Scientist: The target is a putative methylated DNA-protein cysteine methyltransferase from Acidipropionibacterium: MDGEELIDRVLLAADLVPRGRVVSYGDLAELVGTTARMVGRIMARHGHDVCWWRVVNASGHLPPALLGRAAPHWAEEGTRRNAAGTACRMSVALADLAALGERYRGELAAAGDGTR

The starting design is a 94-residue minibinder: SSYESEQLFYIVYDLFDALVDAILNGKSDEVVEAIENQIVKKSNKEIFENLHFLFVDVVSEDKSISPKMKKKVFKVLKKVEKKFKKKMKRLGLN

Backbone model:
Amino acid sequence: MDGEELIDRVLLAADLVPRGRVVSYGDLAELVGTTARMVGRIMARHGHDVCWWRVVNASGHLPPALLGRAAPHWAEEGTRRNAAGTACRMSVALADLAALGERYRGELAAAGDGTR
Amino acid sequence: SSYESEQLFYIVYDLFDALVDAILNGKSDEVVEAIENQIVKKSNKEIFENLHFLFVDVVSEDKSISPKMKKKVFKVLKKVEKKFKKKMKRLGLN
């Protein structure tokens, strides 16, 4: 898998996270077949065009400077947060990873079989 | 200014990435410390806080890094944070 394809796959997977749900960097990495460091790199450089507020760390946090921009999105989407409103409550906000995986694999199959 | 901030963000991003790689590849303390000092030198508060936070997380979630190496990386990330906070306090920037 070349680097441009890896970028596209990470962004596709992130974009498939349902409204009101989130995933961790490690969850996306496992789904796509890369590392959490690479997911973080791709989101930092290319994530501005996808729903980046749906990709958080394992404790439900984003980097501090992004909190002010993410909080309105979480509020609008009904994303469950901790009491302070500073992080997603992962126990309830985590996306269904099996369902996300099925959608992701379905989108990849459609893209790869366009010649038929 | 947006372009300048974005350019600086990526420069510091690559320094953090290089720092982690240097530790994982067993580079000398001198090499590691040189990268630490470059991070401190080039960072502003916003960029440092975002990238330090991000790298702690992505290293923590990386299954390919052994627990022993994670501990080593976290020790260095804490050290660079202490250096940066000293710089900000010295300059009167919080």

How does it sit?

Colleague: All structures and binding effects here are computed, with none tested by experiment. The binder's helix 1 presents Asp14, Asp17 and Asp21 to a positive strip of target residues, Arg37, Arg41 and Arg45. Its helix 3 lies across target Tyr25 and the stretch from Asn57 to Ala65. Each variant is compared with the best design so far, the reference.

Scientist: Asn50, in binder helix 3, rests against target Pro63 and Ala65 and hydrogen-bonds to the Ala65 backbone. Hypothetically, would N50S leave this design worse at binding the target, or better?

Colleague: Worse, by prediction. Serine keeps the hydrogen bond but gives up the packing, and binder Glu61 loses its bond to target Ser24. The shorter side chain probably leaves this spot underfilled.

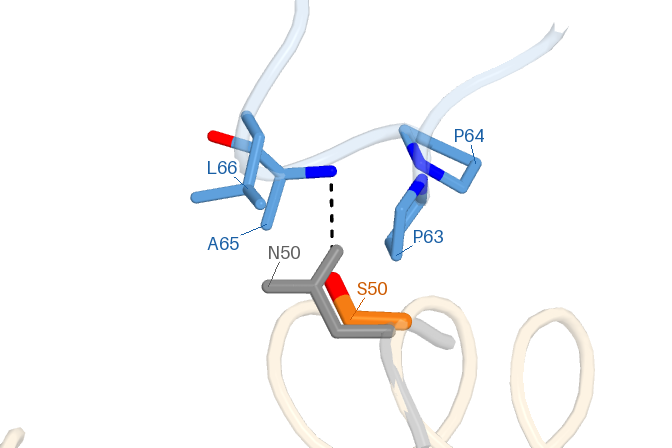
N50S beside target Pro63, Pro64, Ala65 and Leu66, with the old side chain gray, the new one orange and target residues blue. Throughout, dashed lines are the polar contacts of just the one model drawn; the text follows the consensus of the predictions, so the two can differ.

Scientist: Tyr10 in binder helix 1 touches target Arg45, and Phe53 in helix 3 covers target His61 through Pro64. How would you categorise Y10L+F53W?

Colleague: As affinity-reducing, in the model. Leucine still touches Arg45 and tryptophan adds target Asn57, but binder Glu61 loses hydrogen bonds to target Ser24 and Tyr25. The larger ring may nudge helix 3, though neither replacement can be blamed alone.

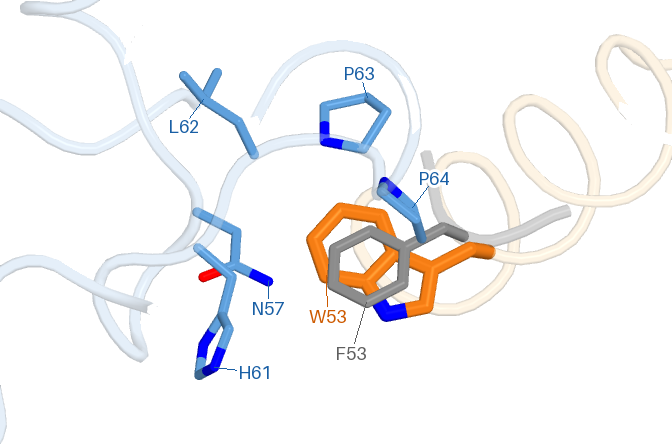
F53W with target Asn57 and His61 through Pro64.

Scientist: Gln7, in binder helix 1, has no lasting contact with the target. Would Q7L hurt the binder's grip?

Colleague: No, it is predicted to improve it greatly, and this variant becomes the reference. Leucine makes no steady contact either, and binder Phe9 comes away from target Ala44, so the contacts don't explain the gain. Leucine favors helices and might stabilize the binder itself, but that is conjecture.

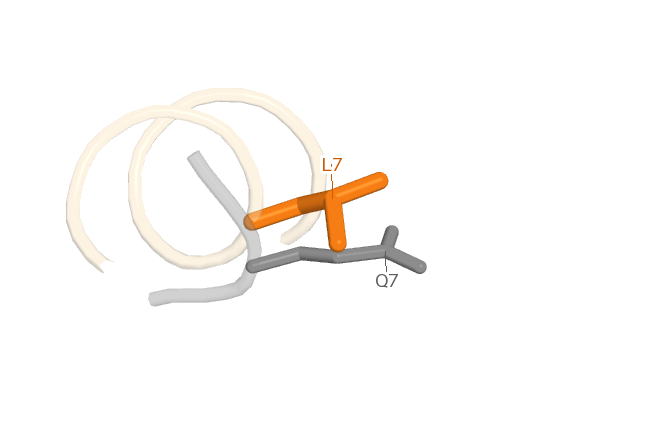
Q7L, with no target residue near enough to be drawn.

Scientist: Binder Asp17 holds target Arg37 through a salt bridge and a backbone hydrogen bond, while binder Asn50 meets target Pro63 and Ala65. Is D17Q+N50F neutral for binding?

Colleague: No, it is predicted to be highly detrimental. The model finds no reliable placement for the binder, so new contacts can't be described. Removing a charge beside arginine could be responsible, as could putting a bulky ring in place of a small amide.

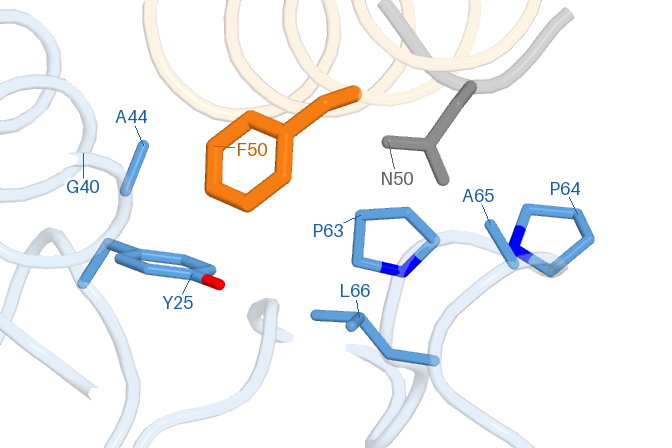
N50F among target residues including Tyr25, Ala44, Pro63 and Ala65.

Scientist: Glu46, in binder helix 3, only grazes target Ala65. If we introduced E46L, should we expect improvement?

Colleague: No, expect no meaningful change, so the reference stays. Leucine brushes Ala65 just as lightly. This position seems too peripheral for a hydrophobic side chain to bury much surface.

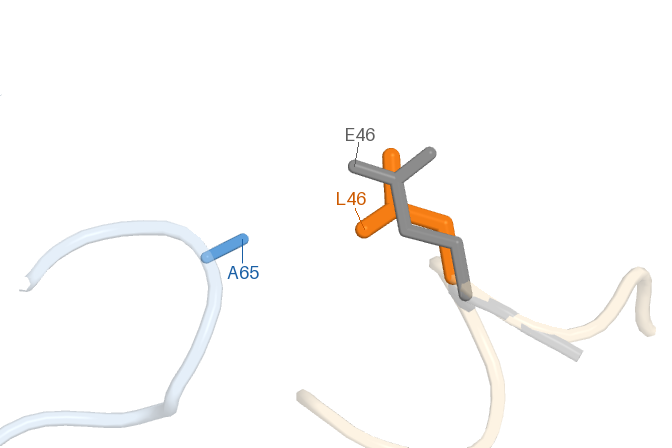
E46L next to target Ala65.

Scientist: Take binder Asp17, the partner of target Arg37, by itself. Would the D17L variant be worse at holding the target, or better?

Colleague: Much worse, the prediction says, with no dependable bound arrangement. Leucine is branched like aspartate but cannot pair with arginine's positive charge. As the only replacement here, it suggests that the acid at position 17 anchors helix 1.

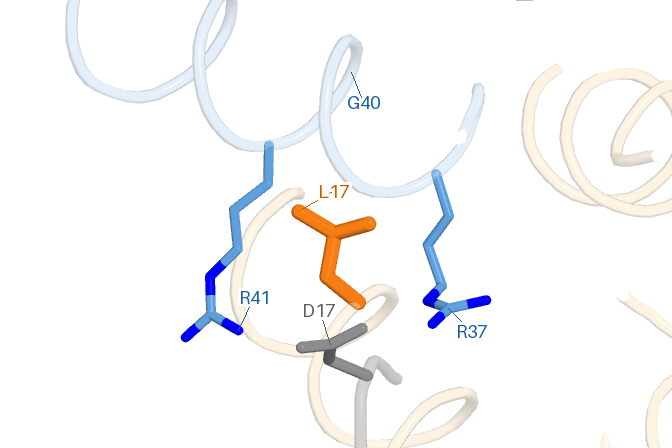
D17L with target Arg37, Gly40 and Arg41.

Scientist: E46R reverses the charge where binder Glu46 skims target Ala65. Is that affinity-enhancing, affinity-reducing or affinity-neutral?

Colleague: Affinity-reducing, as computed, even though arginine lies more fully against Ala65. That contact doesn't account for the decline. Possibly extra positive charge is unwelcome near a target surface already rich in arginine.

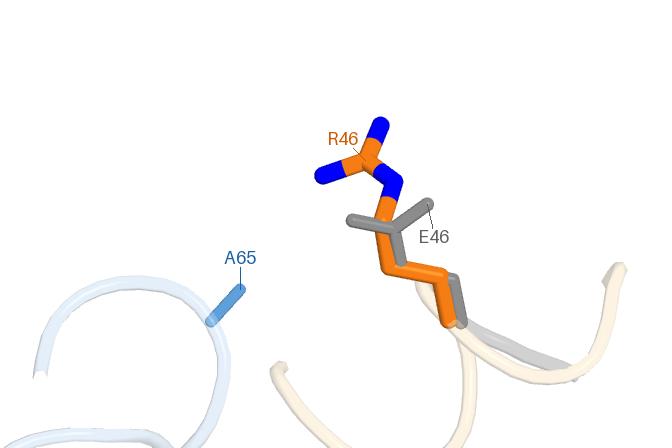
E46R next to target Ala65.

Scientist: Asp62, in the binder loop after helix 3, leans on target Thr35. Would D62P weaken the binder's hold?

Colleague: Yes, it is predicted to weaken it severely, and the binder's position becomes uncertain. Proline restricts the backbone and has no amide hydrogen, so it may distort the loop beside binder Glu61. Losing the negative charge could also matter.

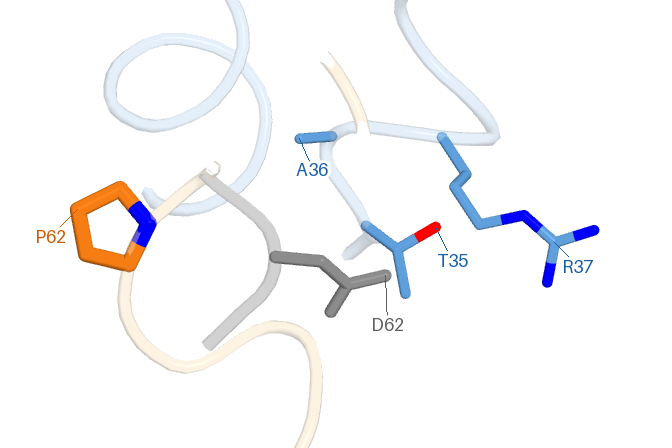
D62P laid onto the earlier design's pose, with target Thr35, Ala36 and Arg37.

Scientist: Binder Asn50 combines packing against target Pro63 and Ala65 with a bond to the Ala65 backbone. Is N50I a neutral change?

Colleague: No, it is strongly detrimental in the model. Isoleucine retains the packing but cannot make that bond. Binder Tyr13 also loses a hydrogen bond to target Gly40, and binder Leu54 leaves Pro63. Taken with serine, this suggests that both asparagine's size and its polarity suit the site.

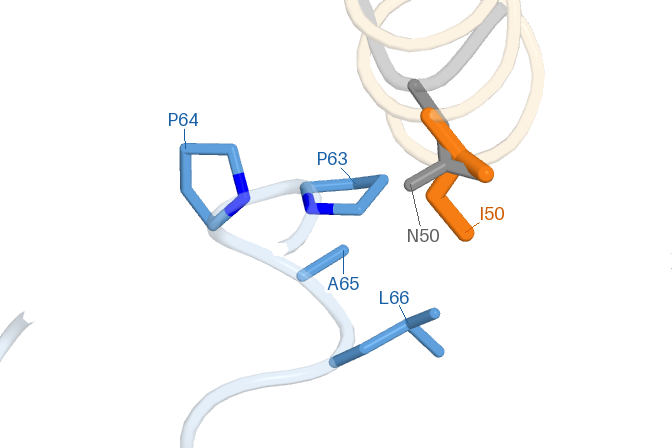
N50I beside target Pro63 through Leu66.

Scientist: Binder Asp17 pairs with target Arg37, and binder Phe53 lies over target His61 through Pro64. Should we expect D17G+F53H to improve the binder?

Colleague: No, expect a steep decline, with no trustworthy pose. Glycine removes the acid and tends to loosen helices, while histidine offers a smaller, more polar ring. The loss of Asp17 might suffice, judging by D17L, so histidine's share is unknown.

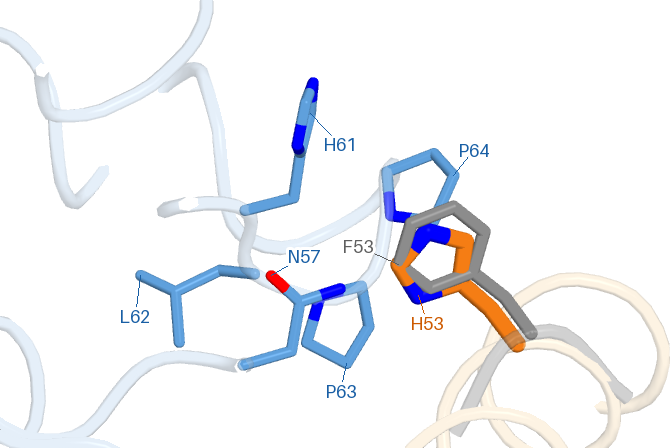
F53H with target Asn57 and His61 through Pro64.

Scientist: Besides binder Asp17 on target Arg37, there is Asp57 in binder helix 3, which touches and hydrogen-bonds to target Asn57. Hypothetically, would D17E+D57S bind worse or better?

Colleague: Better, by prediction, and both replacements join Q7L in the reference. Glu17 forms salt bridges to target Arg37 and Arg41, though its backbone hydrogen bond goes, as does the bond from binder Tyr13 to target Gly40. Ser57 keeps the Asn57 interactions and adds packing against target Tyr25. Glutamate's reach and serine's compactness may both help, but their contributions can't be separated.

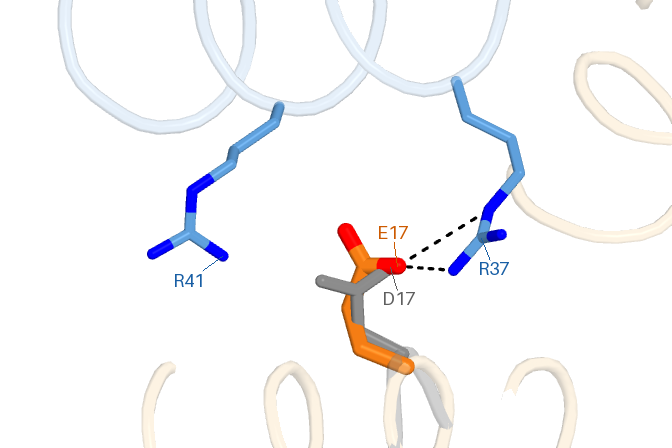
D17E with target Arg37 and Arg41.

Scientist: Asp21, in binder helix 1, also has a salt bridge to target Arg37. Which category does D21Y fall into?

Colleague: Affinity-reducing, according to the model. Tyrosine finds no stable partner, and binder Glu17 and Val20 lose their salt bridge and packing with Arg37, which pairs with binder Asp62 instead. Glu17 packs against target Arg41 and binder Tyr13 regains its bond to target Gly40, apparently without compensating. Asp21 probably helps keep Arg37 against helix 1.

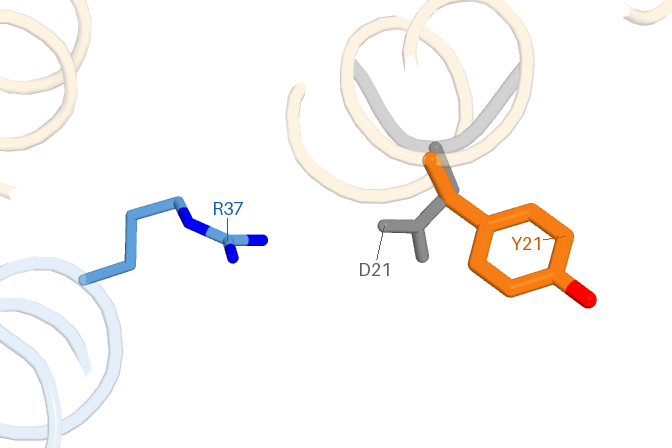
D21Y beside target Arg37.

Scientist: Binder Tyr10 rests on target Arg45, and binder Phe53 on target His61 through Pro64. Would Y10E+F53W hurt the grip?

Colleague: Yes, predicted binding is far weaker. Glu10 gains salt bridges to target Arg41 and Arg45, and Trp53 extends to target Tyr25 and Asn57. However, binder Asp14 loses its bridge to Arg45, and binder Tyr13 and Asn50 lose packing with target Ala44 and Pro63, respectively. The new contacts may displace more useful ones. Both tryptophan variants decline, but both also remove Tyr10, so the cause stays open.

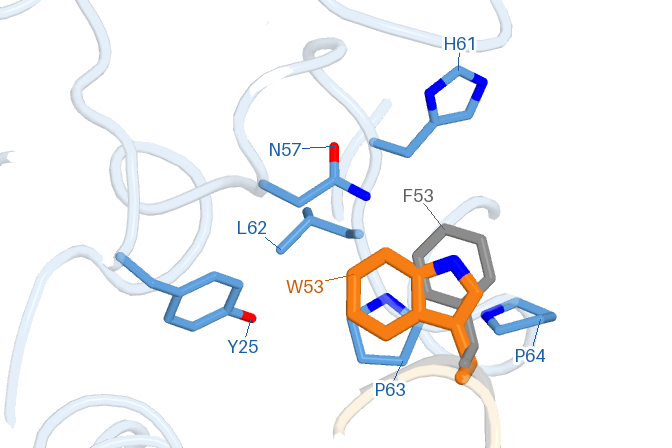
F53W with target Tyr25, Asn57 and His61 through Pro64.

Scientist: Val58, in binder helix 3, nestles against target Tyr25, Ala36 and Arg37. Is V58L neutral as far as binding goes?

Colleague: Yes, about neutral in the prediction, and the reference keeps valine. Leucine holds those contacts and reaches target Gly40, to which binder Tyr13 bonds again, while binder Glu17 loses its bridge to Arg37. The site seems to accept either hydrophobic side chain, with gains and losses perhaps cancelling.

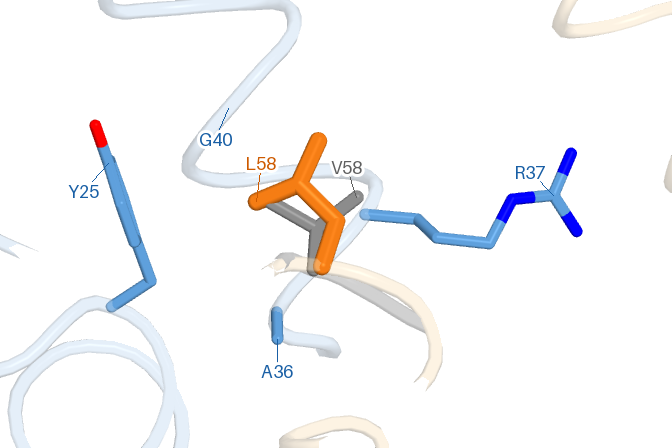
V58L among target Tyr25, Ala36, Arg37 and Gly40.

Scientist: Glu61, ending binder helix 3, hydrogen-bonds to target Ser24 and the backbones of Tyr25, Gly26 and Ala58. Binder Phe53 covers target His61 through Pro64. If we introduced F53A+E61S, should binding improve?

Colleague: No, expect a large decline. No convincing complex emerges. Alanine removes the aromatic surface, and serine is probably too short to span glutamate's partners. Either loss, or both, could unseat helix 3.

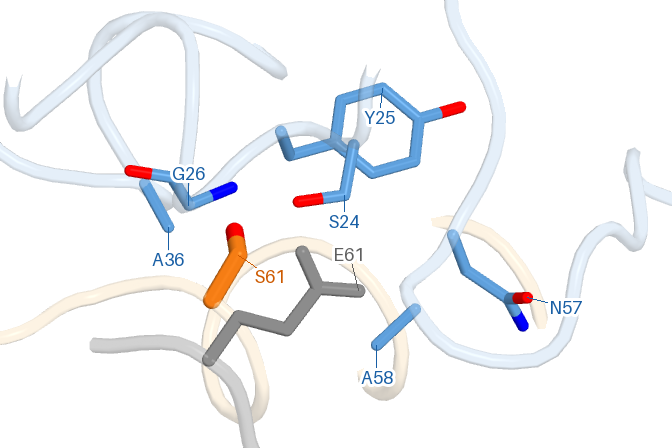
E61S laid onto the earlier design's pose, with target Ser24, Tyr25, Gly26, Ala36, Asn57 and Ala58.

Scientist: In the reference, binder Glu46 touches target Ala65, and binder Glu61 has that web of hydrogen bonds. Would E46M+E61N be worse or better at binding?

Colleague: Far worse, as modelled. Methionine hardly reaches Ala65, and binder Asn61 retains only target Gly26 as a partner. A shorter, neutral amide probably cannot replace a carboxylate that gathers several hydrogen bond donors. Since position 46 tolerates leucine, E61N is the likelier cause, though it isn't isolated.

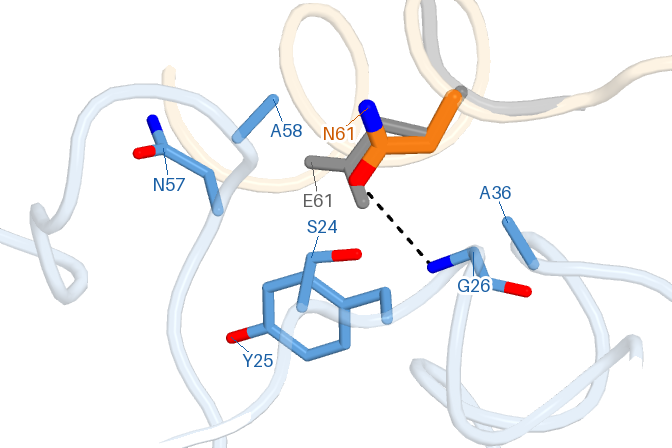
E61N with target Ser24, Tyr25, Gly26, Ala36, Asn57 and Ala58.

Scientist: Which design is best overall?

Colleague: Q7L+D17E+D57S, which has a confidently modelled interface and is predicted to bind far better than the start: SSYESELLFYIVYDLFEALVDAILNGKSDEVVEAIENQIVKKSNKEIFENLHFLFVSVVSEDKSISPKMKKKVFKVLKKVEKKFKKKMKRLGLN

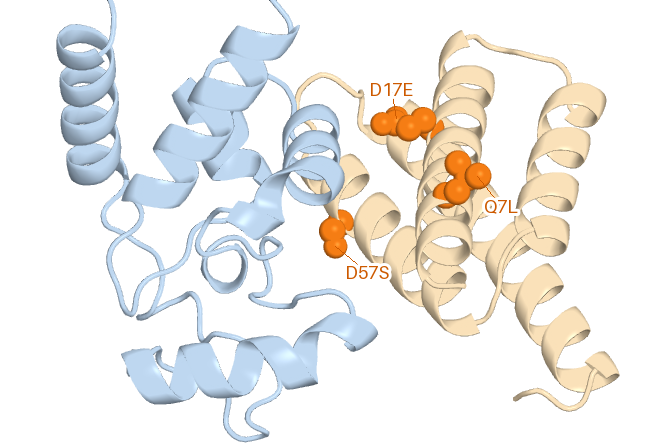
The final complex, with the target pale blue, the binder pale orange and the Q7L, D17E and D57S side chains as orange spheres.

Scientist: What does this target want from a binder?

Colleague: The predictions favor acids at binder positions 14, 17 and 21, facing target Arg37, Arg41 and Arg45. Every variant without an acid at 17 fares far worse, while glutamate there does well together with serine at 57. Leucine is favored at 7, despite making no steady target contact.

On binder helix 3, they favor asparagine at 50, although its bond to target Ala65 is absent from the final model, and valine or leucine at 58. They also support keeping Phe53 over target His61 through Pro64 and Glu61 against target Ser24 and the nearby backbone, though that evidence comes from paired replacements.

They argue against arginine at binder position 46, proline at 62, tyrosine at 21, and tryptophan at 53 combined with the loss of Tyr10. Above all, they favor preserving the arginine pairings and Glu61's hydrogen bonds over adding contacts at their expense.